# Mutating a minibinder against ribosomal silencing factor RsfS

The target is ribosomal silencing factor RsfS from Bacteroidota.

Target sequence: MEKTEKLVDTIIKGVQEKKGEEIVVINLTEIEGAIAKYFVICQGNSPTQVEAIASSIGDIVRESLHEKPIHVAGLGNNQWVAIDFSDVLVHVFLPETRTYYNLEMLWEDAKLTKIPNLD

Starting binder: MSPREILEKKGSENAFEFLEVEDKFLEYVRENAKDFANEEVRAEARRLYVELIPKIVAVLREFADSEEVKEALREMFRELVKKILAELAQ

Here is the predicted structure of the unmutated complex.
């Protein structure tokens, strides 16, 4: 398994640990010059859950892969948190904000993988 | 009125900060698109993209009751993504 794909899988586990939902992985590896290889998009149903999901992702990646995010933005407000792991950008949204910006549709030329909710 | 003009007309510091970061991001990609194989270039582009997100949220919070502002902001973000992809495809 490639290092980046293992990072994506680890991020997904972090989302699921805090019951994040509607996980979509956008594969940008076939788009030349993309700023990252993958986006991971998910949501929590409250600002508290969004922060918990973001923290869980950071914790599990640090524990499992010994990596830290290069940059995190949007904590505190927690309506849209972005986590930069270099090859993977993670977006953790409140549902209303996610629906309004619809990032999945902006990257339609990329391959999308939907990860089923655990429950 | 263009989406940019709608935001400028509000005279809000949040709107001006959003416009400033958006301009920096687009300009950086335009000036460096041929060098996007370089990790330092991609990292700076990612940093500007990520910094844009809290600016978007700040405008959304300030103008929560204005559909006009929210639509302008969404349109600017969508156009920005299209422009970035077009620059990188060349």
């Amino acid at each position: 398994m490639e290092k980046t794909e293992k990072l994506v899988d680890t991020i997904i586990k972090g989302v699921q640990e805090k019951k994040g939902e509607e996980i979509v992985v956008i594969n940008l590896t076939e788009i030349e010059g993309a700023i990252a290889k993958y986006f991971v998009i998910c949501q929590g149903n409250s600002p508290t859950q969004v922060e918990a999901i973001a923290s869980s992702i950071g914790d599990i990646v640090r524990e499992s892969l010994h990596e830290k995010p290069i940059h995190v933005a949007g904590l505190g407000n927690n309506q849209w948190v972005a986590i930069d792991f270099s090859d993977v950008l993670v977006h953790v949204f409140l549902p209303e904000t996610r629906t309004y910006y619809n990032l999945e549709m902006l990257w339609e030329d990329a391959k999308l993988t939907k990860i089923p909710n655990l429950d | 009125m263009s989406p940019r003009e709608i935001l400028e007309k509000k005279g809000s510091e949040n709107a001006f900060e959003f416009l400033e970061v958006e301009d920096k991001f687009l300009e950086y990609v335009r000036e460096n698109a041929k060098d996007f194989a370089n990790e330092e270039v991609r990292a700076e582009a990612r940093r500007l993209y990520v910094e844009l997100i809290p600016k978007i949220v700040a405008v959304l919070r300030e103008f929560a009751d204005s559909e006009e502002v929210k639509e302008a902001l969404r349109e600017m973000f969508r156009e920005l993504v299209k422009k970035i992809l077009a620059e990188l495809a060349q």

Every structure and effect described here comes from computational prediction, not measurement.

## Round 1: Arg46Tyr

Following Arg46Tyr, predicted binding is severely impaired. In the starting binder, Arg46 on helix 3 forms a salt bridge with target Asp84, hydrogen-bonds to Ser86 and the Ile35 backbone, and rests against Leu89. The variant cannot be placed reliably, but a rigid ring plausibly fits badly where a long, flexible chain lay. The starting design remains the incumbent.

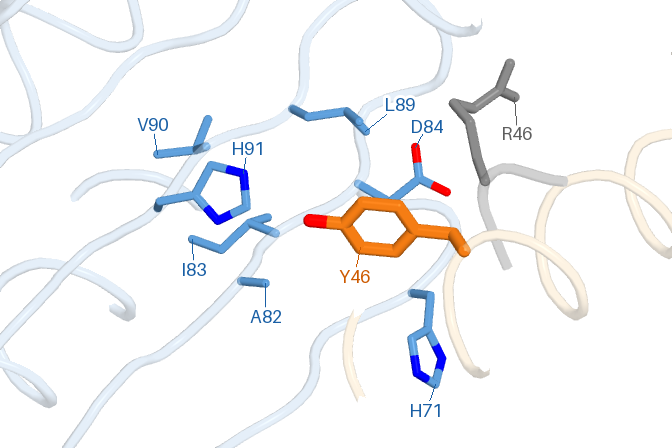
Arg46Tyr near target Asp84, Leu89 and His91, with the old side chain gray, the new one orange and target residues blue. Dashes in these pictures mark polar contacts in a single prediction; a bond that most other predictions lack is treated as absent in the text.

## Round 2: Phe36Val and Leu73Arg

The computed verdict on Phe36Val with Leu73Arg is detrimental. In the incumbent, loop residue Phe36 lies against target Gly33, while Leu73 on helix 4 grazes target Tyr101. The variant has no trustworthy pose. A smaller loop contact or a charge replacing leucine could be responsible, and neither mutation is kept.

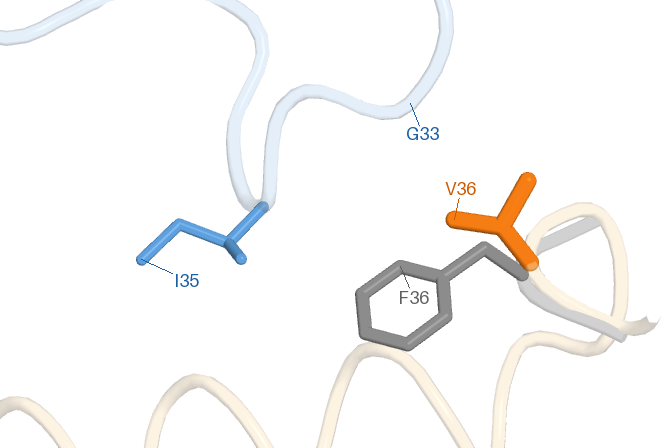
Phe36Val beside target Gly33 and Ile35.

## Round 3: Phe36Tyr and Arg46Thr

With Phe36Tyr and Arg46Thr, the modelled hold is far looser, so both are dropped. The new contacts are uncertain. Threonine is probably too short to span target Ile35, Asp84 and Leu89 as arginine does, though the hydroxyl added to the binder's loop may also matter.

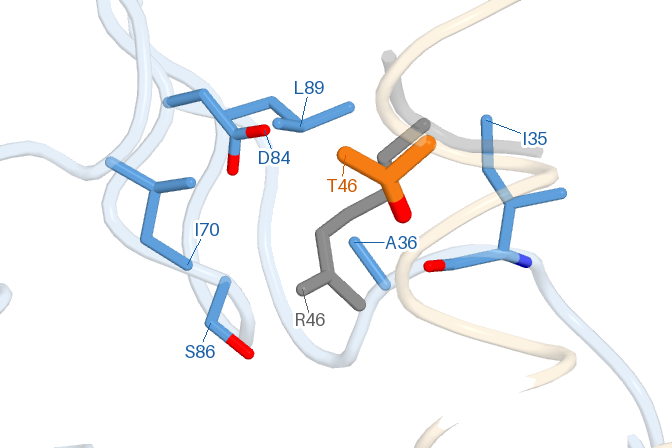
Arg46Thr among target Ile35, Asp84, Ser86 and Leu89.

## Round 4: Arg74Ala and Leu85Ile

Arg74Ala and Leu85Ile render predicted binding far stronger, and this variant becomes the incumbent. Both sit on helix 4. Binder Arg74 touched target Tyr100 and hydrogen-bonded to its backbone, whereas alanine nestles against both Tyr100 and Tyr101. Binder Ile85 keeps leucine's contact with target Trp107.

Elsewhere, binder Lys70 and Glu71 lose backbone hydrogen bonds to target Tyr100, while binder Glu67 gains a bond to that tyrosine and binder Tyr49 gains one to target His91. A small side chain may let the helix settle against the aromatic rings, but neither mutation is tested alone.

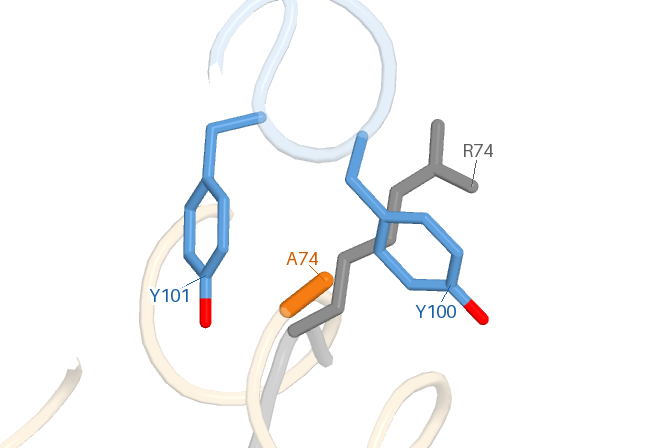
Arg74Ala beside target Tyr100 and Tyr101.

## Round 5: Arg61Glu

Following Arg61Glu, the complex shows about the same predicted binding, so arginine stays. This helix 3 position trades simple contact with target Asn77 for hydrogen bonds to Asn77 and Gln79. Bonds to these loop amides may be worth little more than the bonds to water they replace.

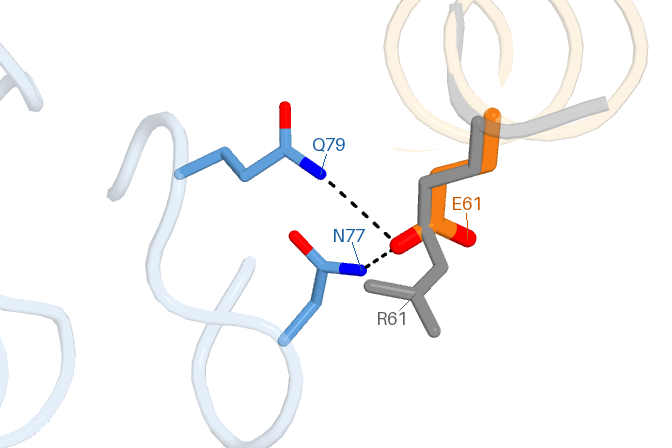
Arg61Glu near target Asn77 and Gln79.

## Round 6: Lys70Val and Phe77Tyr

The Lys70Val and Phe77Tyr pair is predicted to be detrimental and is set aside. On helix 4, valine still touches target Tyr100, and tyrosine retains phenylalanine's contacts with target Trp80, Tyr101 and Leu103, adding Leu106. However, the hydrogen bonds from binder Tyr49 and Glu67 disappear. Burying a hydroxyl in a hydrophobic patch may be costly, although losing the lysine could contribute too.

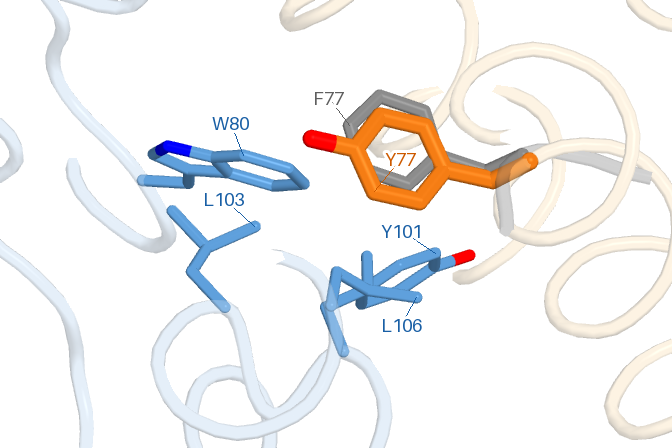
Phe77Tyr among target Trp80, Tyr101, Leu103 and Leu106.

## Round 7: Val50Ile and Leu88Val

Make Val50Ile and Leu88Val, and the expected hold is looser. Binder position 50, on helix 3, still meets target His71, Ala73 and Ala82, and position 88, on helix 4, still meets target Gly33. Binder Val57 loses touch with target Asn77. Extra bulk against the target's strands might nudge helix 3, but the contacts give no clear explanation. The incumbent stands.

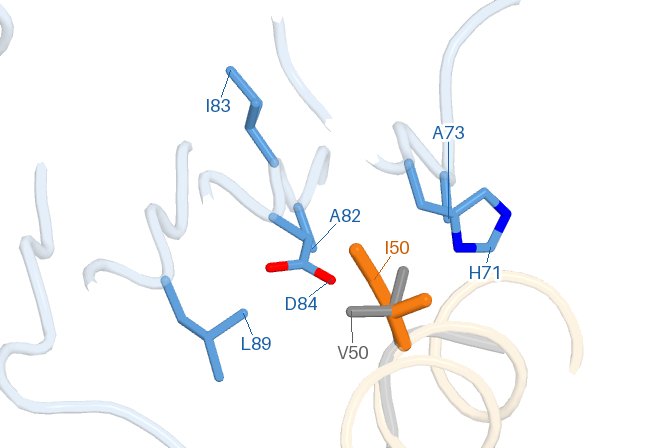
Val50Ile facing target His71, Ala73 and Ala82.

## Round 8: Ile56Val and Glu67Leu

Ile56Val and Glu67Leu lower the binder's predicted affinity, and neither is carried forward. Valine on helix 3 still reaches target Trp80 and Tyr101, with one carbon fewer to bury. Leucine on helix 4 touches target Tyr100 but cannot hydrogen-bond to it as glutamate did. Either loss might outweigh the packing gained further along helix 4.

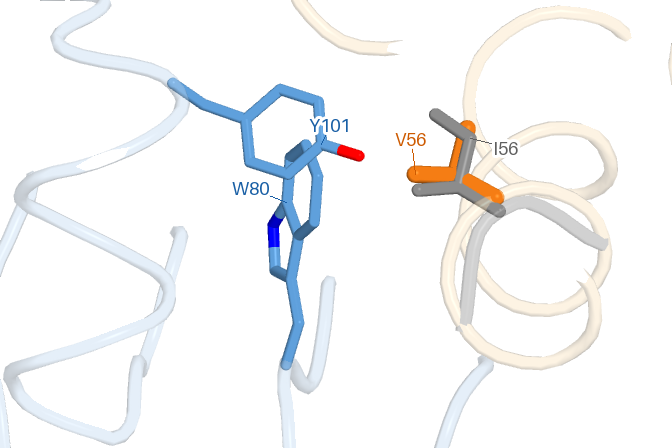
Ile56Val beside target Trp80 and Tyr101.

## Round 9: Ile85Arg

Following Ile85Arg, the modelled complex shows improved binding, giving a new incumbent. Isoleucine simply rested against target Trp107. Arginine preserves that contact, hydrogen-bonds to the backbone of target Leu106 and forms a salt bridge with Asp109. It seems suited to this border of the hydrophobic patch, where its carbon chain can cover the ring while its charged tip reaches polar partners.

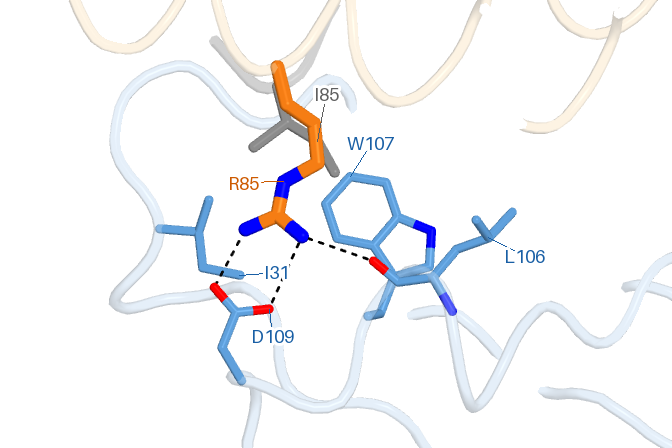
Ile85Arg near target Leu106, Trp107 and Asp109.

## Round 10: Arg61Phe and Arg85Tyr

For Arg61Phe with Arg85Tyr, the computed verdict is strongly detrimental. Phenylalanine lies against target Asn77 and Gln79, where arginine made only glancing contact. Tyrosine meets target Ile31 and Trp107 but gives up the Asp109 salt bridge and the Leu106 backbone bond. That polar loss is a plausible cause, though the pairing prevents firm blame. Both arginines stay.

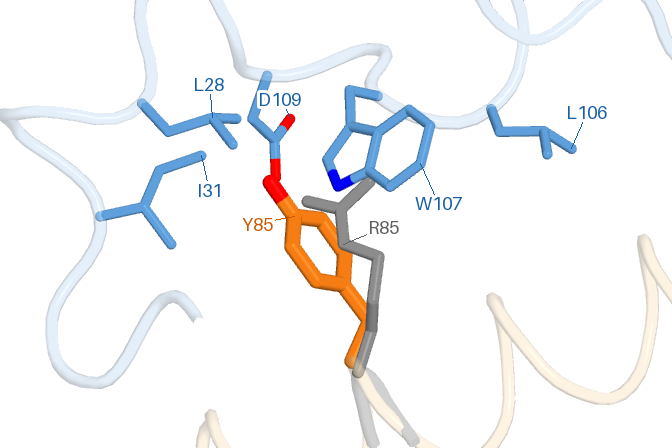
Arg85Tyr among target Ile31, Leu106, Trp107 and Asp109.

## Round 11: Glu51Pro

With Glu51Pro, the predicted hold is much looser, and the mutation is discarded. Glutamate only brushed target His71. Proline touches it more fully, but binder Tyr49 loses both its packing and its hydrogen bond with target His91. Proline lacks the backbone NH that a helix relies on, so it probably distorts helix 3.

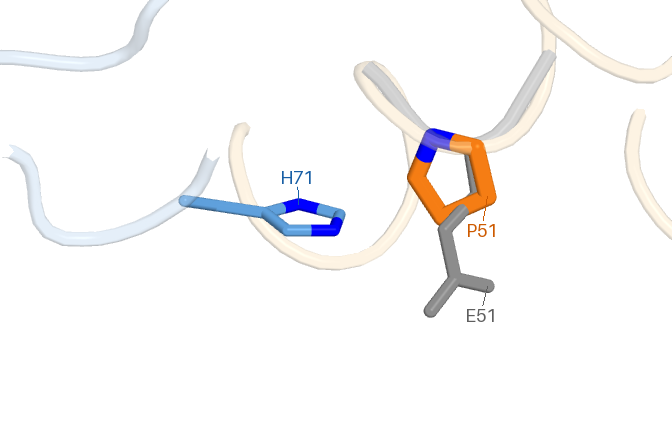
Glu51Pro beside target His71.

## Round 12: Leu60Arg and Arg78Lys

Leu60Arg and Arg78Lys render the binder more potent in the prediction, and both join the incumbent. Leu60, on binder helix 3, hardly reached the target. Arginine there forms a salt bridge with target Glu96, hydrogen-bonds to Gln79 and touches Thr97. On binder helix 4, Lys78 keeps arginine's contacts with target Leu106 and the Tyr100 backbone, and adds Tyr101. The new charge pair is an appealing explanation, but each mutation's share is unknown.

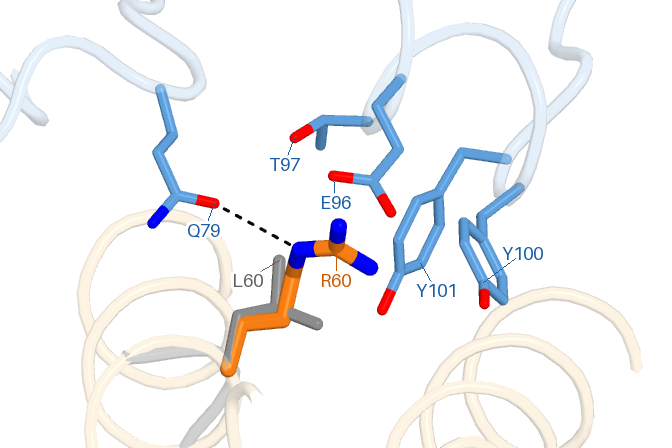
Leu60Arg near target Gln79, Glu96 and Thr97.

## Round 13: Pro54Tyr and Arg61Leu

Following Pro54Tyr and Arg61Leu, computed binding is essentially unchanged, as is the incumbent. On helix 3, proline sat against target Ala73, whereas tyrosine only skims Ala73 and Gly74. Leucine makes fuller contact than arginine with target Asn77 and Gln79. Both positions may be tolerant, or the effects may cancel.

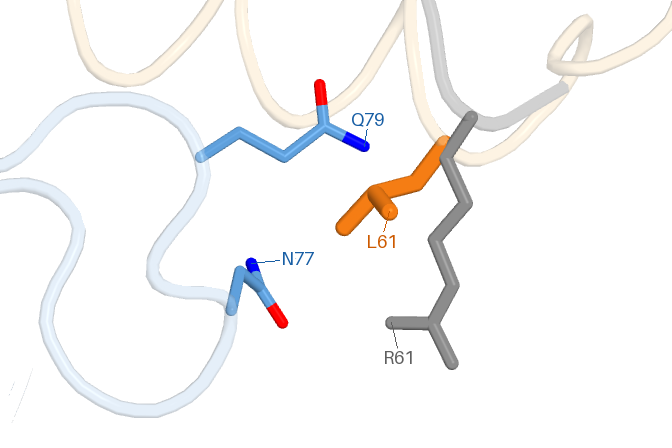
Arg61Leu beside target Asn77 and Gln79.

## Round 14: Phe36Glu

Phe36Glu comes out as inconsequential for predicted binding and is not kept. The loop phenylalanine touched target Gly33 and Ile35, while glutamate finds no lasting partner. Other contacts shift, including a new hydrogen bond from binder Arg42 to the backbone of target Ala34, which may compensate. The ring appears dispensable in this design.

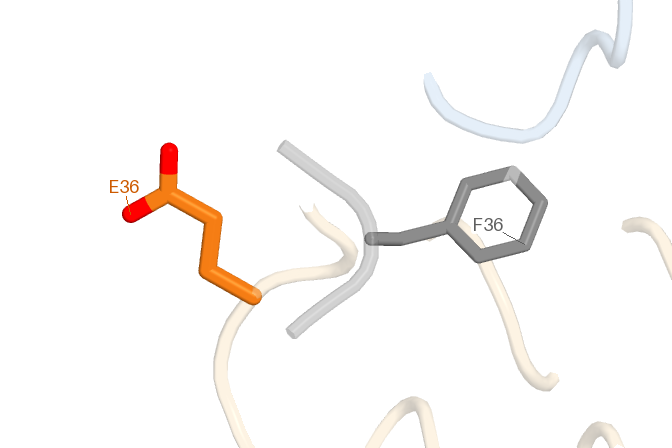
Phe36Glu, with the old binder overlaid on the new pose and no target residue near enough to draw.

## Round 15: Leu88Gln

With Leu88Gln, the modelled hold is neither tighter nor looser, so leucine stays. Both side chains lie against target Gly33 from the end of helix 4. This peripheral contact apparently does not require a hydrophobic residue.

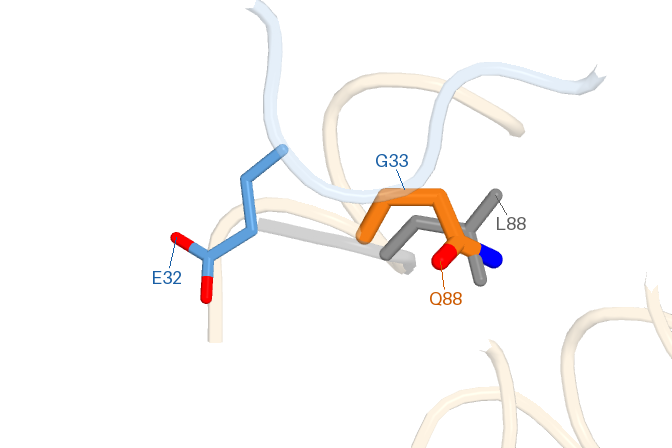
Leu88Gln near target Glu32 and Gly33.

## Round 16: Ala89His

Ala89His leaves expected affinity about where it was, and alanine is retained. At the tip of helix 4, either residue merely grazes target Glu32, so the larger side chain seems to add nothing useful.

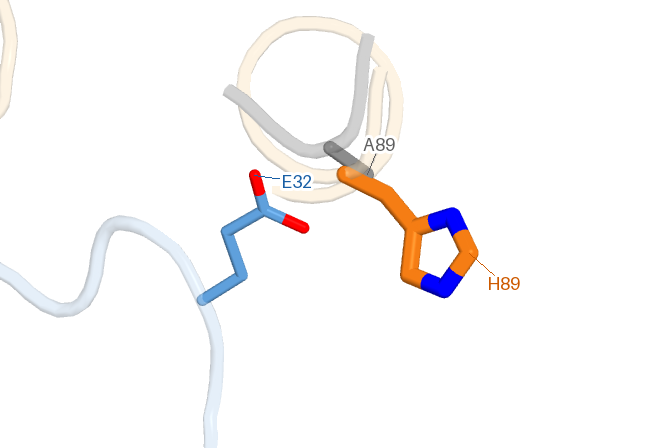
Ala89His beside target Glu32.

## Round 17: Arg46Met

Following Arg46Met, the complex shows roughly unchanged predicted binding, and the incumbent stands. Methionine gives up arginine's salt bridge and hydrogen bonds but fits against target Ile35, Ala36, Asp84 and Leu89. Binder Tyr49 also loses its bond to target His91 and its contact with Phe39. Set beside the tyrosine and threonine variants, this suggests that length and flexibility matter more here than charge, though those were made in the starting design.

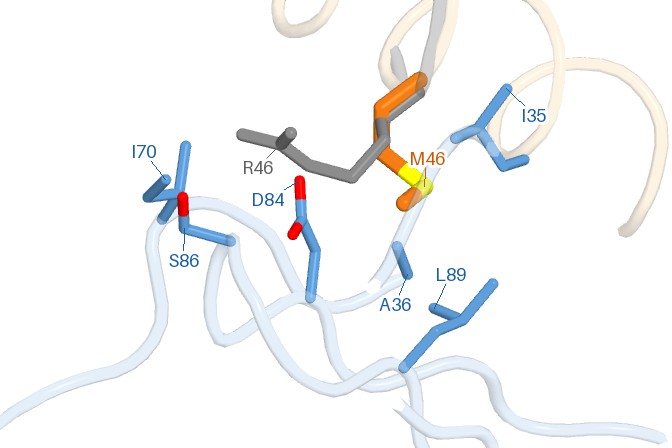
Arg46Met among target Ile35, Ala36, Asp84 and Leu89.

## The best design

The round 12 variant ranks highest, with far better predicted binding than the start. It carries Leu60Arg, Arg74Ala, Arg78Lys and Leu85Arg, the last by way of isoleucine.

Final binder: MSPREILEKKGSENAFEFLEVEDKFLEYVRENAKDFANEEVRAEARRLYVELIPKIVAVRREFADSEEVKEALAEMFKELVKKIRAELAQ

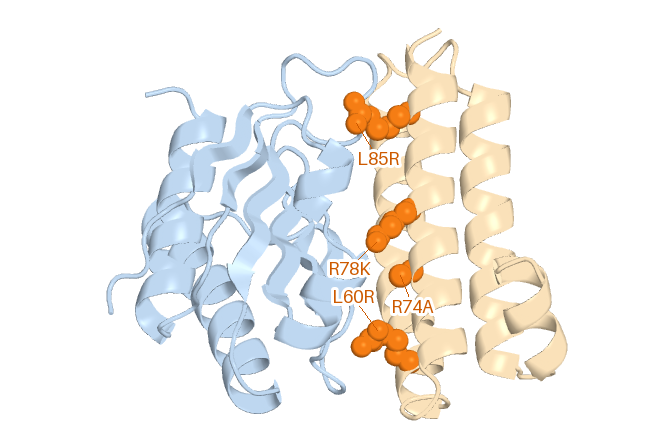
The final complex, with the target pale blue, the binder pale orange and side chains that differ from the start as orange spheres.

## What RsfS wants from a binder

The predictions favor two helices presenting a hydrophobic center. Binder Ile53, Ile56, Phe77 and Val81 cover the patch formed by target Trp80, Tyr101, Leu103, Leu106 and Trp107, while binder Tyr49 and Val50 lie on the target's strands. A small residue at binder position 74, facing target Tyr100 and Tyr101, is part of the largest gain.

Around that center, they favor long, positive side chains that reach the target's acids: binder Arg85 for target Asp109 and, with less direct evidence, binder Arg60 for target Glu96. Binder position 46 appears to need a long, flexible chain, either arginine or methionine. Positions 36, 61, 88 and 89 each accept a quite different residue with little predicted effect.

In the binder, the predictions argue against proline at 51 and tyrosine at 46. Threonine at 46, isoleucine at 50, valine at 56, arginine at 73 and tyrosine at 77 or 85 are also suspect, though each appears only alongside another mutation.